Editing a nanobody against a Sphingomonas BetI-type repressor protein

The surface covered by this nanobody combined a helical face, where hydrophobic and charged side chains mingled, with an adjoining loop. It belonged to a Sphingomonas protein containing a BetI-type transcriptional repressor C-terminal domain.

Target sequence: MPLVSIEITTVAIRCWRLARDAGAPVQRRLYDALARFEAGVLAPVFDALLGACEAALGRRIEAGTSIARSADERLVLAMLDGSQAARGSVGCDAGTASVLDGAIRSTRIMLSLATART

Starting nanobody (VHH): EVQLVESGGGLVQPGGSLRLSCAASGFTFSKDAMSWVRQAPGKGLEWVATISSSGSETDYVDSVKGRFTISRDNAKKSLYLQMNSLRAEDTAVYYCAKNFGDTLPFLIDYRGQGTLVTVSS

Structure prediction before any mutation:
Amino acid sequence: MPLVSIEITTVAIRCWRLARDAGAPVQRRLYDALARFEAGVLAPVFDALLGACEAALGRRIEAGTSIARSADERLVLAMLDGSQAARGSVGCDAGTASVLDGAIRSTRIMLSLATART
Amino acid sequence: EVQLVESGGGLVQPGGSLRLSCAASGFTFSKDAMSWVRQAPGKGLEWVATISSSGSETDYVDSVKGRFTISRDNAKKSLYLQMNSLRAEDTAVYYCAKNFGDTLPFLIDYRGQGTLVTVSS
């Protein structure tokens, strides 16, 4: 996975976690946070992905606060780069796993399109 | 003016070791996280490792964990990468990179000109 895609994804996870915890407008915050990568259009894509991830986990996503990635950040990155499948990585029903799979595929496509233009 | 100058690259056999160095100037070295990134021939830029401003935290891409060690010496304004158990897939130009601040991994502000590492029989 390209460095810029890893940067975008990590920023998105941390922004999403903070915005959700604060009750802030999530997609607006994501748009602003991703603007530096010219990737603000990915805001609804990441909101959908991370919502699907939380539904599948059955708990809050734990974002990191330092240069070290959290376990959940590593899991999301691994699912996006194809090194871990959603099914088998997250203990949830088949319907929830299918929604997460769809969100992963959409996010991969949109990241590829956004980063190919840079 | 930020300047990052890498050194220590070269040709090495598989299983060998190299130590890369980076001399930094033009910014307050001790306030920023630092990274190593690399670019293999015909490939995009790949993140390798990051170290916090104090040196207290590190993170590595999975493919180099246990083989590479990032370190820094804030008094000498220097960044290092100890590379052990080198493999052919480690062949790349290695860049010293300054992060934006100290709280986000990978977020690169500046990088140097690079030093070539070739791992070949």

Residues are numbered sequentially along each chain, without an antibody numbering scheme. The target's helices contributed L3, I6, E7, T10, V11, R14 and R36, and its loop contributed T65, S66, I67, A68 and R69. At the start, the binder's CDR2 and nearby framework lay against the loop, while CDR3 spanned loop and helices. However plausible, all structures and binding effects here are computed predictions, not measurements. Each variant was made from and compared with the incumbent, the best design up to that point.

1. L104->D put a short acidic side chain in place of a CDR3 leucine that rested against the target's R14. The variant's predicted grip on the target was far tighter than before, and it became the incumbent. D104 sat near the target's E7, a like charge. Elsewhere, binder D59 gained packing against target R69, and binder F106 against target L3, while binder F100, P105 and L107 lost their respective contacts with target R36, T10 and F37. Two neighboring acids do not explain a gain, but aspartate may have favored a better CDR3 shape or felt the longer-range attraction of R14 and R36.

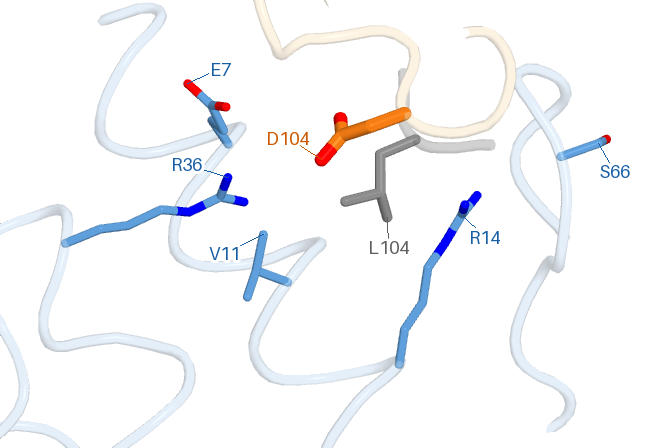
L104->D, with the old side chain in gray, the new one in orange, and target residues E7, V11, R14, R36 and S66 in blue. The close-ups each come from a single predicted structure, whose polar contacts are dashed; the discussion ignores those that don't recur across predictions.

2. D59->E lengthened a CDR2 aspartate that packed against the target's A68 and R69, formed a salt bridge with R69 and hydrogen-bonded to its backbone. This binder was expected to bind far less avidly than the incumbent. No reliable bound structure emerged. Since glutamate kept the charge, the likely problem was reach: an extra methylene could prevent the carboxylate from meeting both the side chain and the backbone of R69.

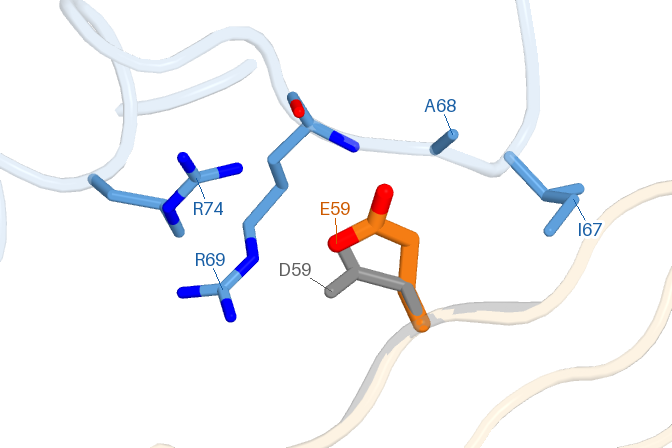
D59->E laid onto the earlier design's pose, with target residues I67, A68, R69 and R74.

3. A33->V enlarged a CDR1 alanine that only grazed the target's I67. Predicted affinity declined steeply from that of the incumbent. The variant could not be placed on the target with confidence. Valine's branched side chain may have crowded I67 or the binder's own neighboring loops, since a light contact need not imply spare room.

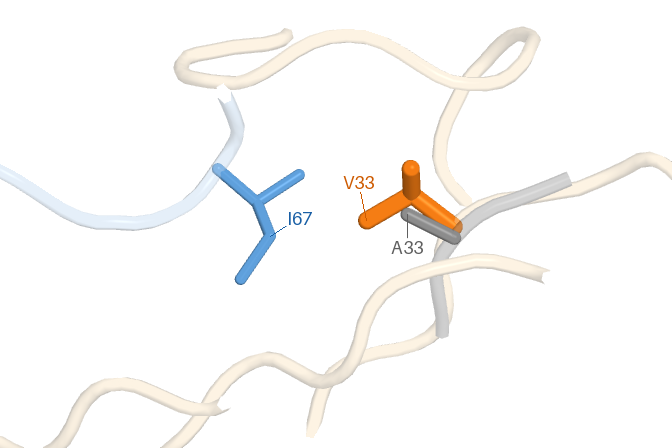
A33->V superimposed on the earlier pose, beside target residue I67.

4. F106->L removed a CDR3 aromatic ring nestled among the target's L3, I6, E7, T10 and R69. The modelled grip was far looser than before. The binding geometry became uncertain. Although leucine is also hydrophobic, it probably lacked the broad, flat surface needed to touch helix and loop together.

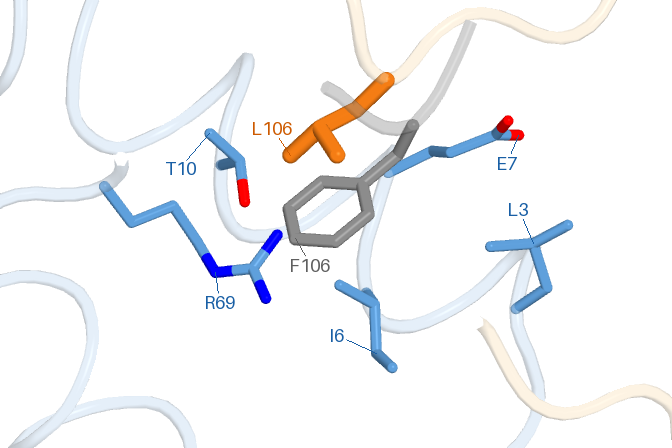
F106->L among target residues L3, I6, E7, T10 and R69.

5. D59->S put a small neutral hydroxyl in place of the CDR2 carboxylate paired with the target's R69. The binder was predicted to bind much less avidly than the incumbent. Its new contacts could not be established. Serine can form hydrogen bonds, but it cannot make a salt bridge and was presumably too short to stand in for aspartate.

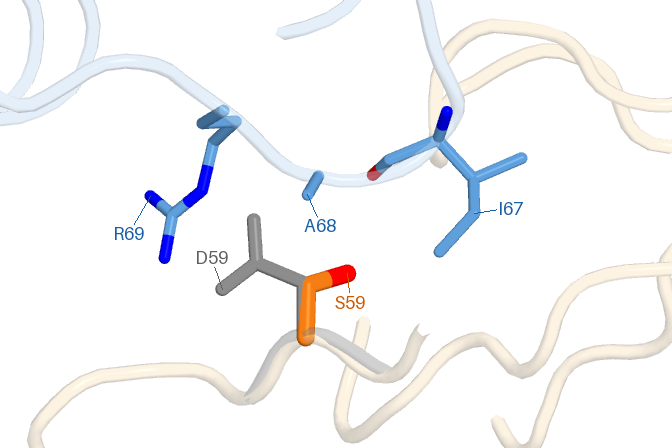
D59->S overlaid on the earlier pose, with target residues I67, A68 and R69.

6. T58->S trimmed a methyl group from a CDR2 threonine that brushed the target's I67 and A68. Computed affinity showed no real departure from the incumbent, so the edit was not carried forward. S58 still touched I67 lightly. The methyl apparently contributed little, even though it sat next in sequence to the closely engaged D59.

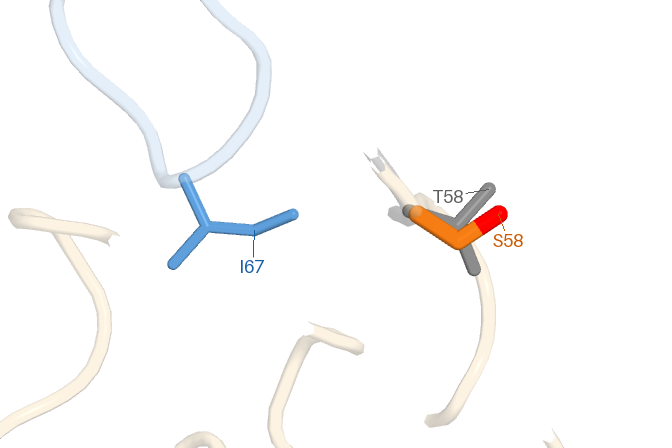
T58->S beside target residue I67.

7. T103->F placed an aromatic ring at a CDR3 position whose backbone hydrogen-bonded to the target's R14. The predicted grip was much looser than before. There was no dependable pose to inspect. A backbone bond can in principle survive any such swap, but the side chain influences where the backbone lies, and phenylalanine may have displaced this stretch of CDR3.

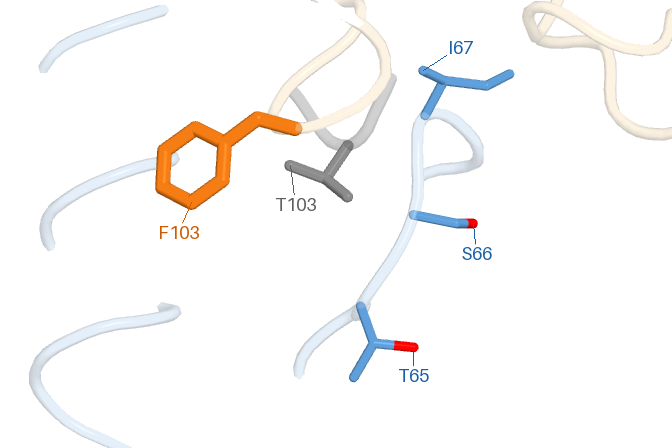
T103->F laid onto the earlier pose, with target residues T65, S66 and I67.

8. D59->Y exchanged the CDR2 aspartate that lay against the target's A68 and R69 for tyrosine. This binder was expected to bind far less avidly than the incumbent. Its position on the target was unresolved. Tyrosine can stack against arginine, but that evidently did not compensate here. Together with glutamate and serine, it suggested that the site needed both negative charge and aspartate's compact shape.

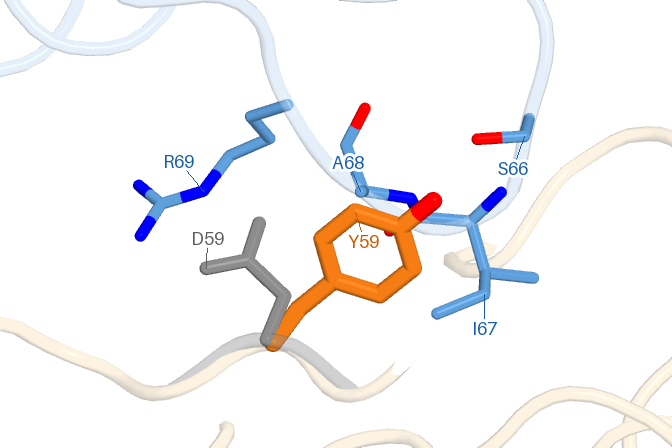
D59->Y superimposed on the earlier pose, with target residues S66, I67, A68 and R69.

9. P105->R replaced a CDR3 proline that packed against the target's I67. Predicted affinity fell far below that of the incumbent. No convincing complex was obtained. Losing proline may have loosened the backbone just ahead of the binder's F106, and arginine would also have brought positive charge near the target's R14 and R69.

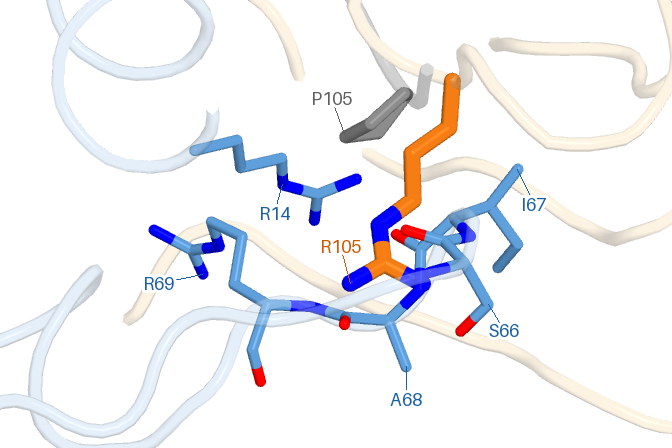
P105->R overlaid on the earlier pose, with target residues R14, S66, I67, A68 and R69.

10. T103->Y substituted tyrosine for the CDR3 threonine whose backbone bonded to the target's R14. The computed grip was far looser than before. The bound arrangement was too uncertain to interpret. Tyrosine fared as phenylalanine had, which suggested that a hydroxyl at the end of a large ring could not replace a small polar side chain.

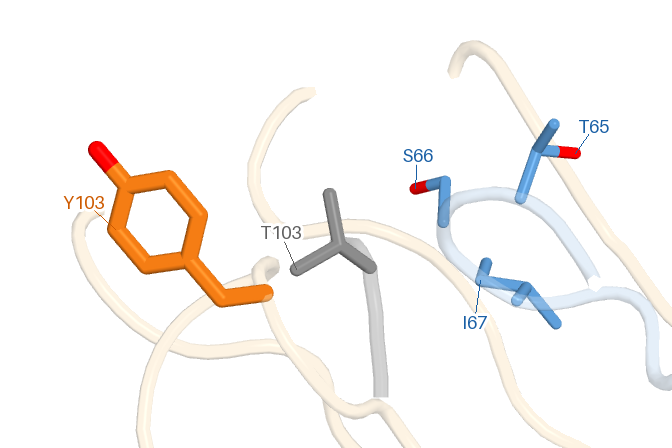
T103->Y with target residues T65, S66 and I67.

11. F106->Y added a hydroxyl to the CDR3 ring that contacted the target's L3, I6, E7, T10 and R69. The binder was predicted to bind much less avidly than the incumbent. It had no well-defined pose. The hydroxyl may have lacked room, or been buried without a hydrogen-bond partner. With leucine also disfavored, the site appeared closely matched to phenylalanine.

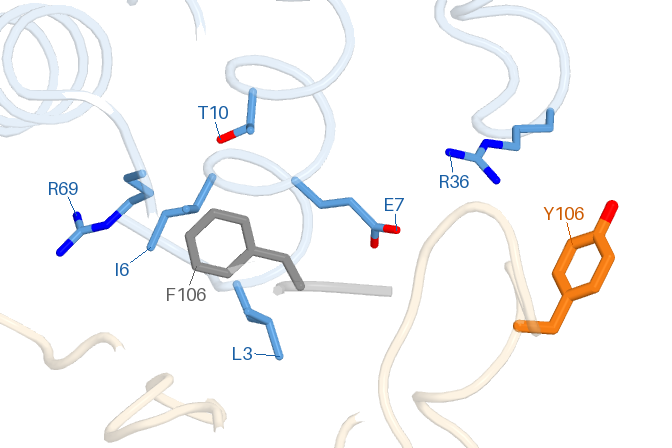
F106->Y laid onto the earlier pose, among target residues L3, I6, E7, T10, R36 and R69.

12. L107->R introduced a positive charge where a CDR3 leucine lay against the target's E7 and R36. Predicted affinity improved greatly, and this variant, carrying L104->D/L107->R, became the incumbent. R107 still packed against R36 despite their like charges, so the contacts alone did not explain the gain. Arginines can stack through their flat guanidinium groups, and the new charge may also have eased repulsion between the binder's D104 and the target's E7.

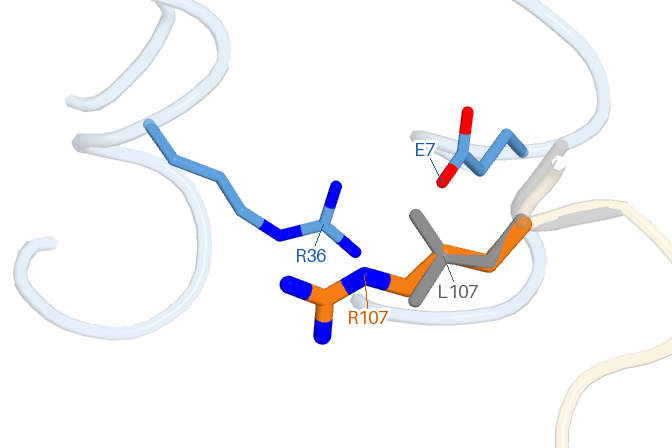
L107->R with target residues E7 and R36.

13. D104->T removed the CDR3 negative charge that sat close to the target's E7. The modelled grip was far looser than that of the new incumbent. No trustworthy contacts could be assigned. Relieving an apparent repulsion had not helped. Because both leucine and threonine fared worse than aspartate, the benefit probably came from its charge or backbone preferences, beyond simply being small and polar.

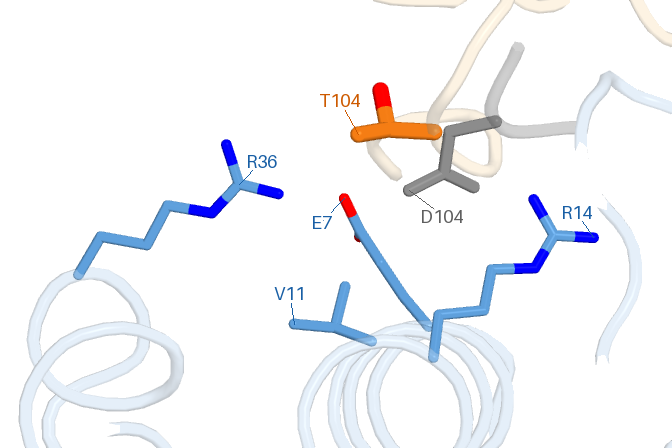
D104->T with target residues E7, V11, R14 and R36.

14. E57->L replaced a CDR2 glutamate that hydrogen-bonded to the target's S66 and leaned on I67. This binder was expected to bind far less avidly than the incumbent. It shifted on the target, and L57 found no consistent contact. Leucine could not supply the hydrogen bond, which may have helped keep CDR2 aligned with the target's loop.

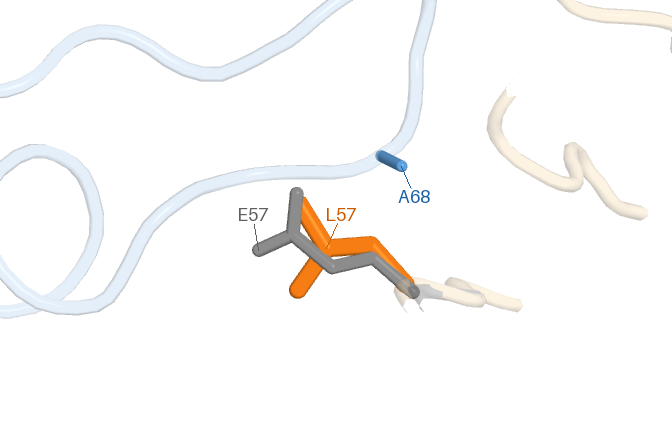
E57->L with the old binder laid onto the new pose, near target residue A68.

15. T103->M put a long, flexible side chain on a CDR3 residue whose backbone, in this incumbent, hydrogen-bonded to both the target's R14 and the backbone of its I67. Computed affinity declined sharply from that of the incumbent. The variant's placement was unreliable. Methionine can bend where aromatic rings cannot, so the difficulty at this position seemed to extend beyond rigid bulk.

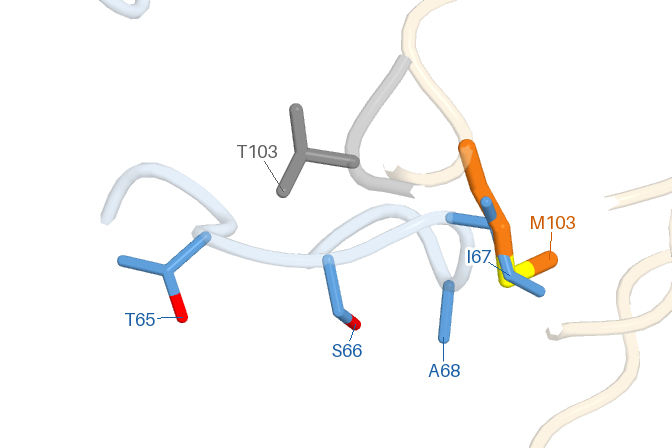
T103->M superimposed on the earlier pose, with target residues T65, S66, I67 and A68.

16. I51->Y enlarged a CDR2 isoleucine that made only glancing contact with the target's I67. The predicted grip was much looser than before. No clear binding mode emerged, and so slight a contact did not explain the loss. This position usually points into a nanobody's own fold, where tyrosine may have disturbed the support for CDR2.

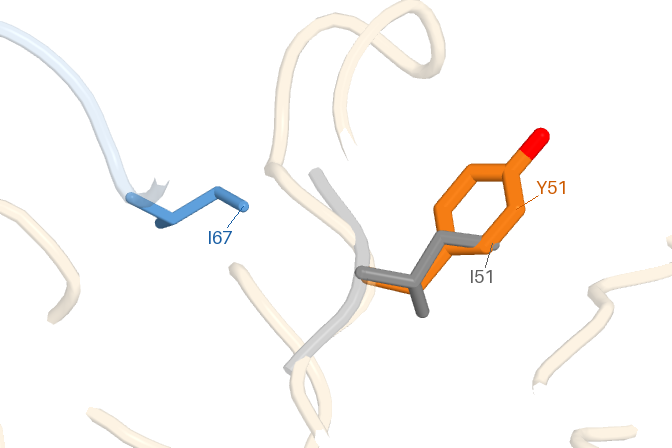
I51->Y overlaid on the earlier pose, beside target residue I67.

17. R107->S shortened and neutralized the CDR3 side chain that rested against the target's R36. The binder was predicted to bind far less avidly than the incumbent. S107 formed a hydrogen bond to the target's E7, but the packing against R36 disappeared, as did the backbone bond between binder T103 and target I67. The new bond apparently could not make up for what the long, charged side chain had provided.

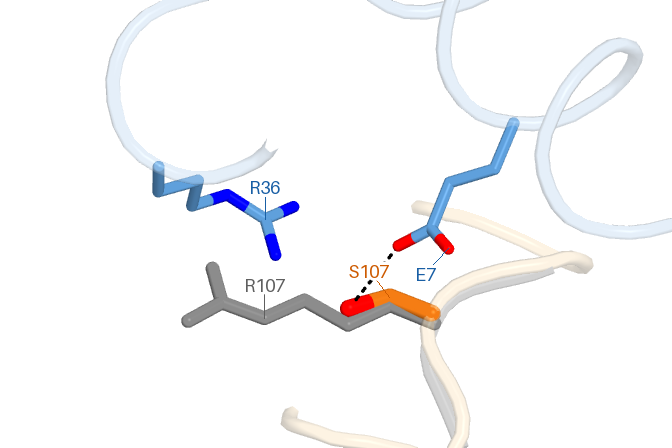
R107->S with target residues E7 and R36.

18. T103->I kept the branching but removed the hydroxyl of the CDR3 threonine whose backbone bonded to the target's R14 and I67. Predicted affinity dropped far below that of the incumbent. The complex could not be modelled with confidence. Branching alone was apparently insufficient. Like phenylalanine, tyrosine and methionine, isoleucine both added bulk and lacked a hydroxyl near the backbone, so either change could have been responsible.

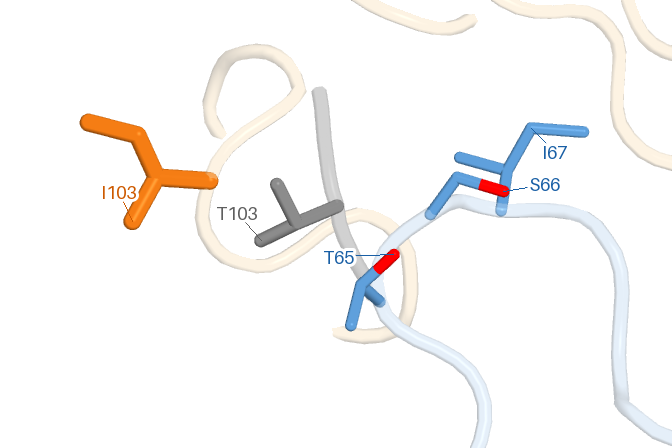
T103->I laid onto the earlier pose, with target residues T65, S66 and I67.

19. R107->T placed a short, branched residue where the CDR3 arginine met the target's R36. The computed grip was far looser than before. The new contacts remained uncertain. Like serine, threonine probably fell short of R36, while the earlier comparison with leucine suggested that hydrophobic packing alone did not match what arginine offered.

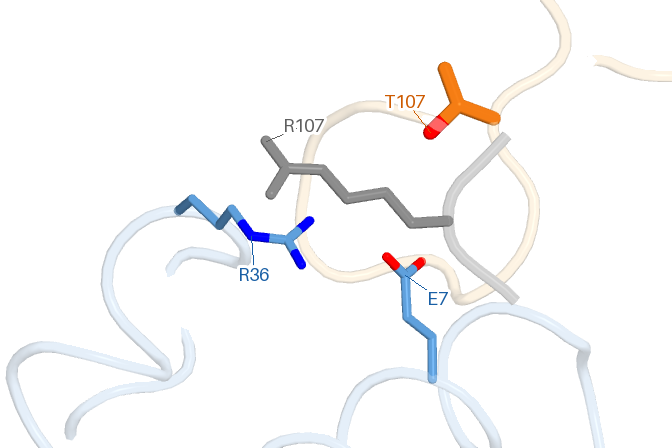
R107->T superimposed on the earlier pose, with target residues E7 and R36.

The best design overall was L104->D/L107->R, from variant 12. It was predicted to bind far more tightly than the starting nanobody, and its interface was modelled with confidence.

Final sequence: EVQLVESGGGLVQPGGSLRLSCAASGFTFSKDAMSWVRQAPGKGLEWVATISSSGSETDYVDSVKGRFTISRDNAKKSLYLQMNSLRAEDTAVYYCAKNFGDTDPFRIDYRGQGTLVTVSS

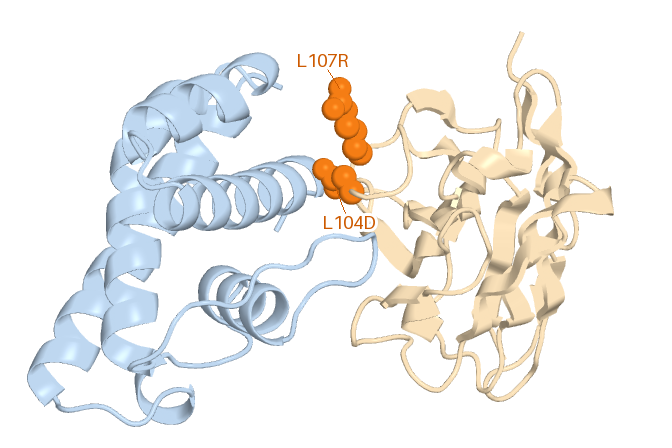
The whole final complex, with the target in pale blue, the binder in pale orange, and the side chains changed by L104->D/L107->R as orange spheres.

The predictions favored a binder that held the target's loop with precisely placed polar groups. In CDR2, that meant aspartate at 59 to engage both the charge and the backbone of target R69, and glutamate at 57 to bond with target S66. The binder's W47 and Y60 also contacted R69, and its T50 packed against I67, though these were not varied. In CDR3, the predictions favored a small, polar threonine at 103, proline at 105 against target I67, and phenylalanine at 106 bridging helix and loop. Facing the target's charged patch of E7, R14 and R36, they preferred aspartate at 104 and arginine at 107 to the original leucines.

They argued against added bulk at binder positions 33, 51 and 103, leucine at 57, arginine at 105, and short polar residues at 107. Even conservative edits at 59 and 106 carried large predicted costs, whereas serine at 58 made little difference. They also argued against removing a charge merely because a like charge lay nearby: both favored edits created such a pairing, and every neutral alternative examined at those positions was predicted to bind far more weakly.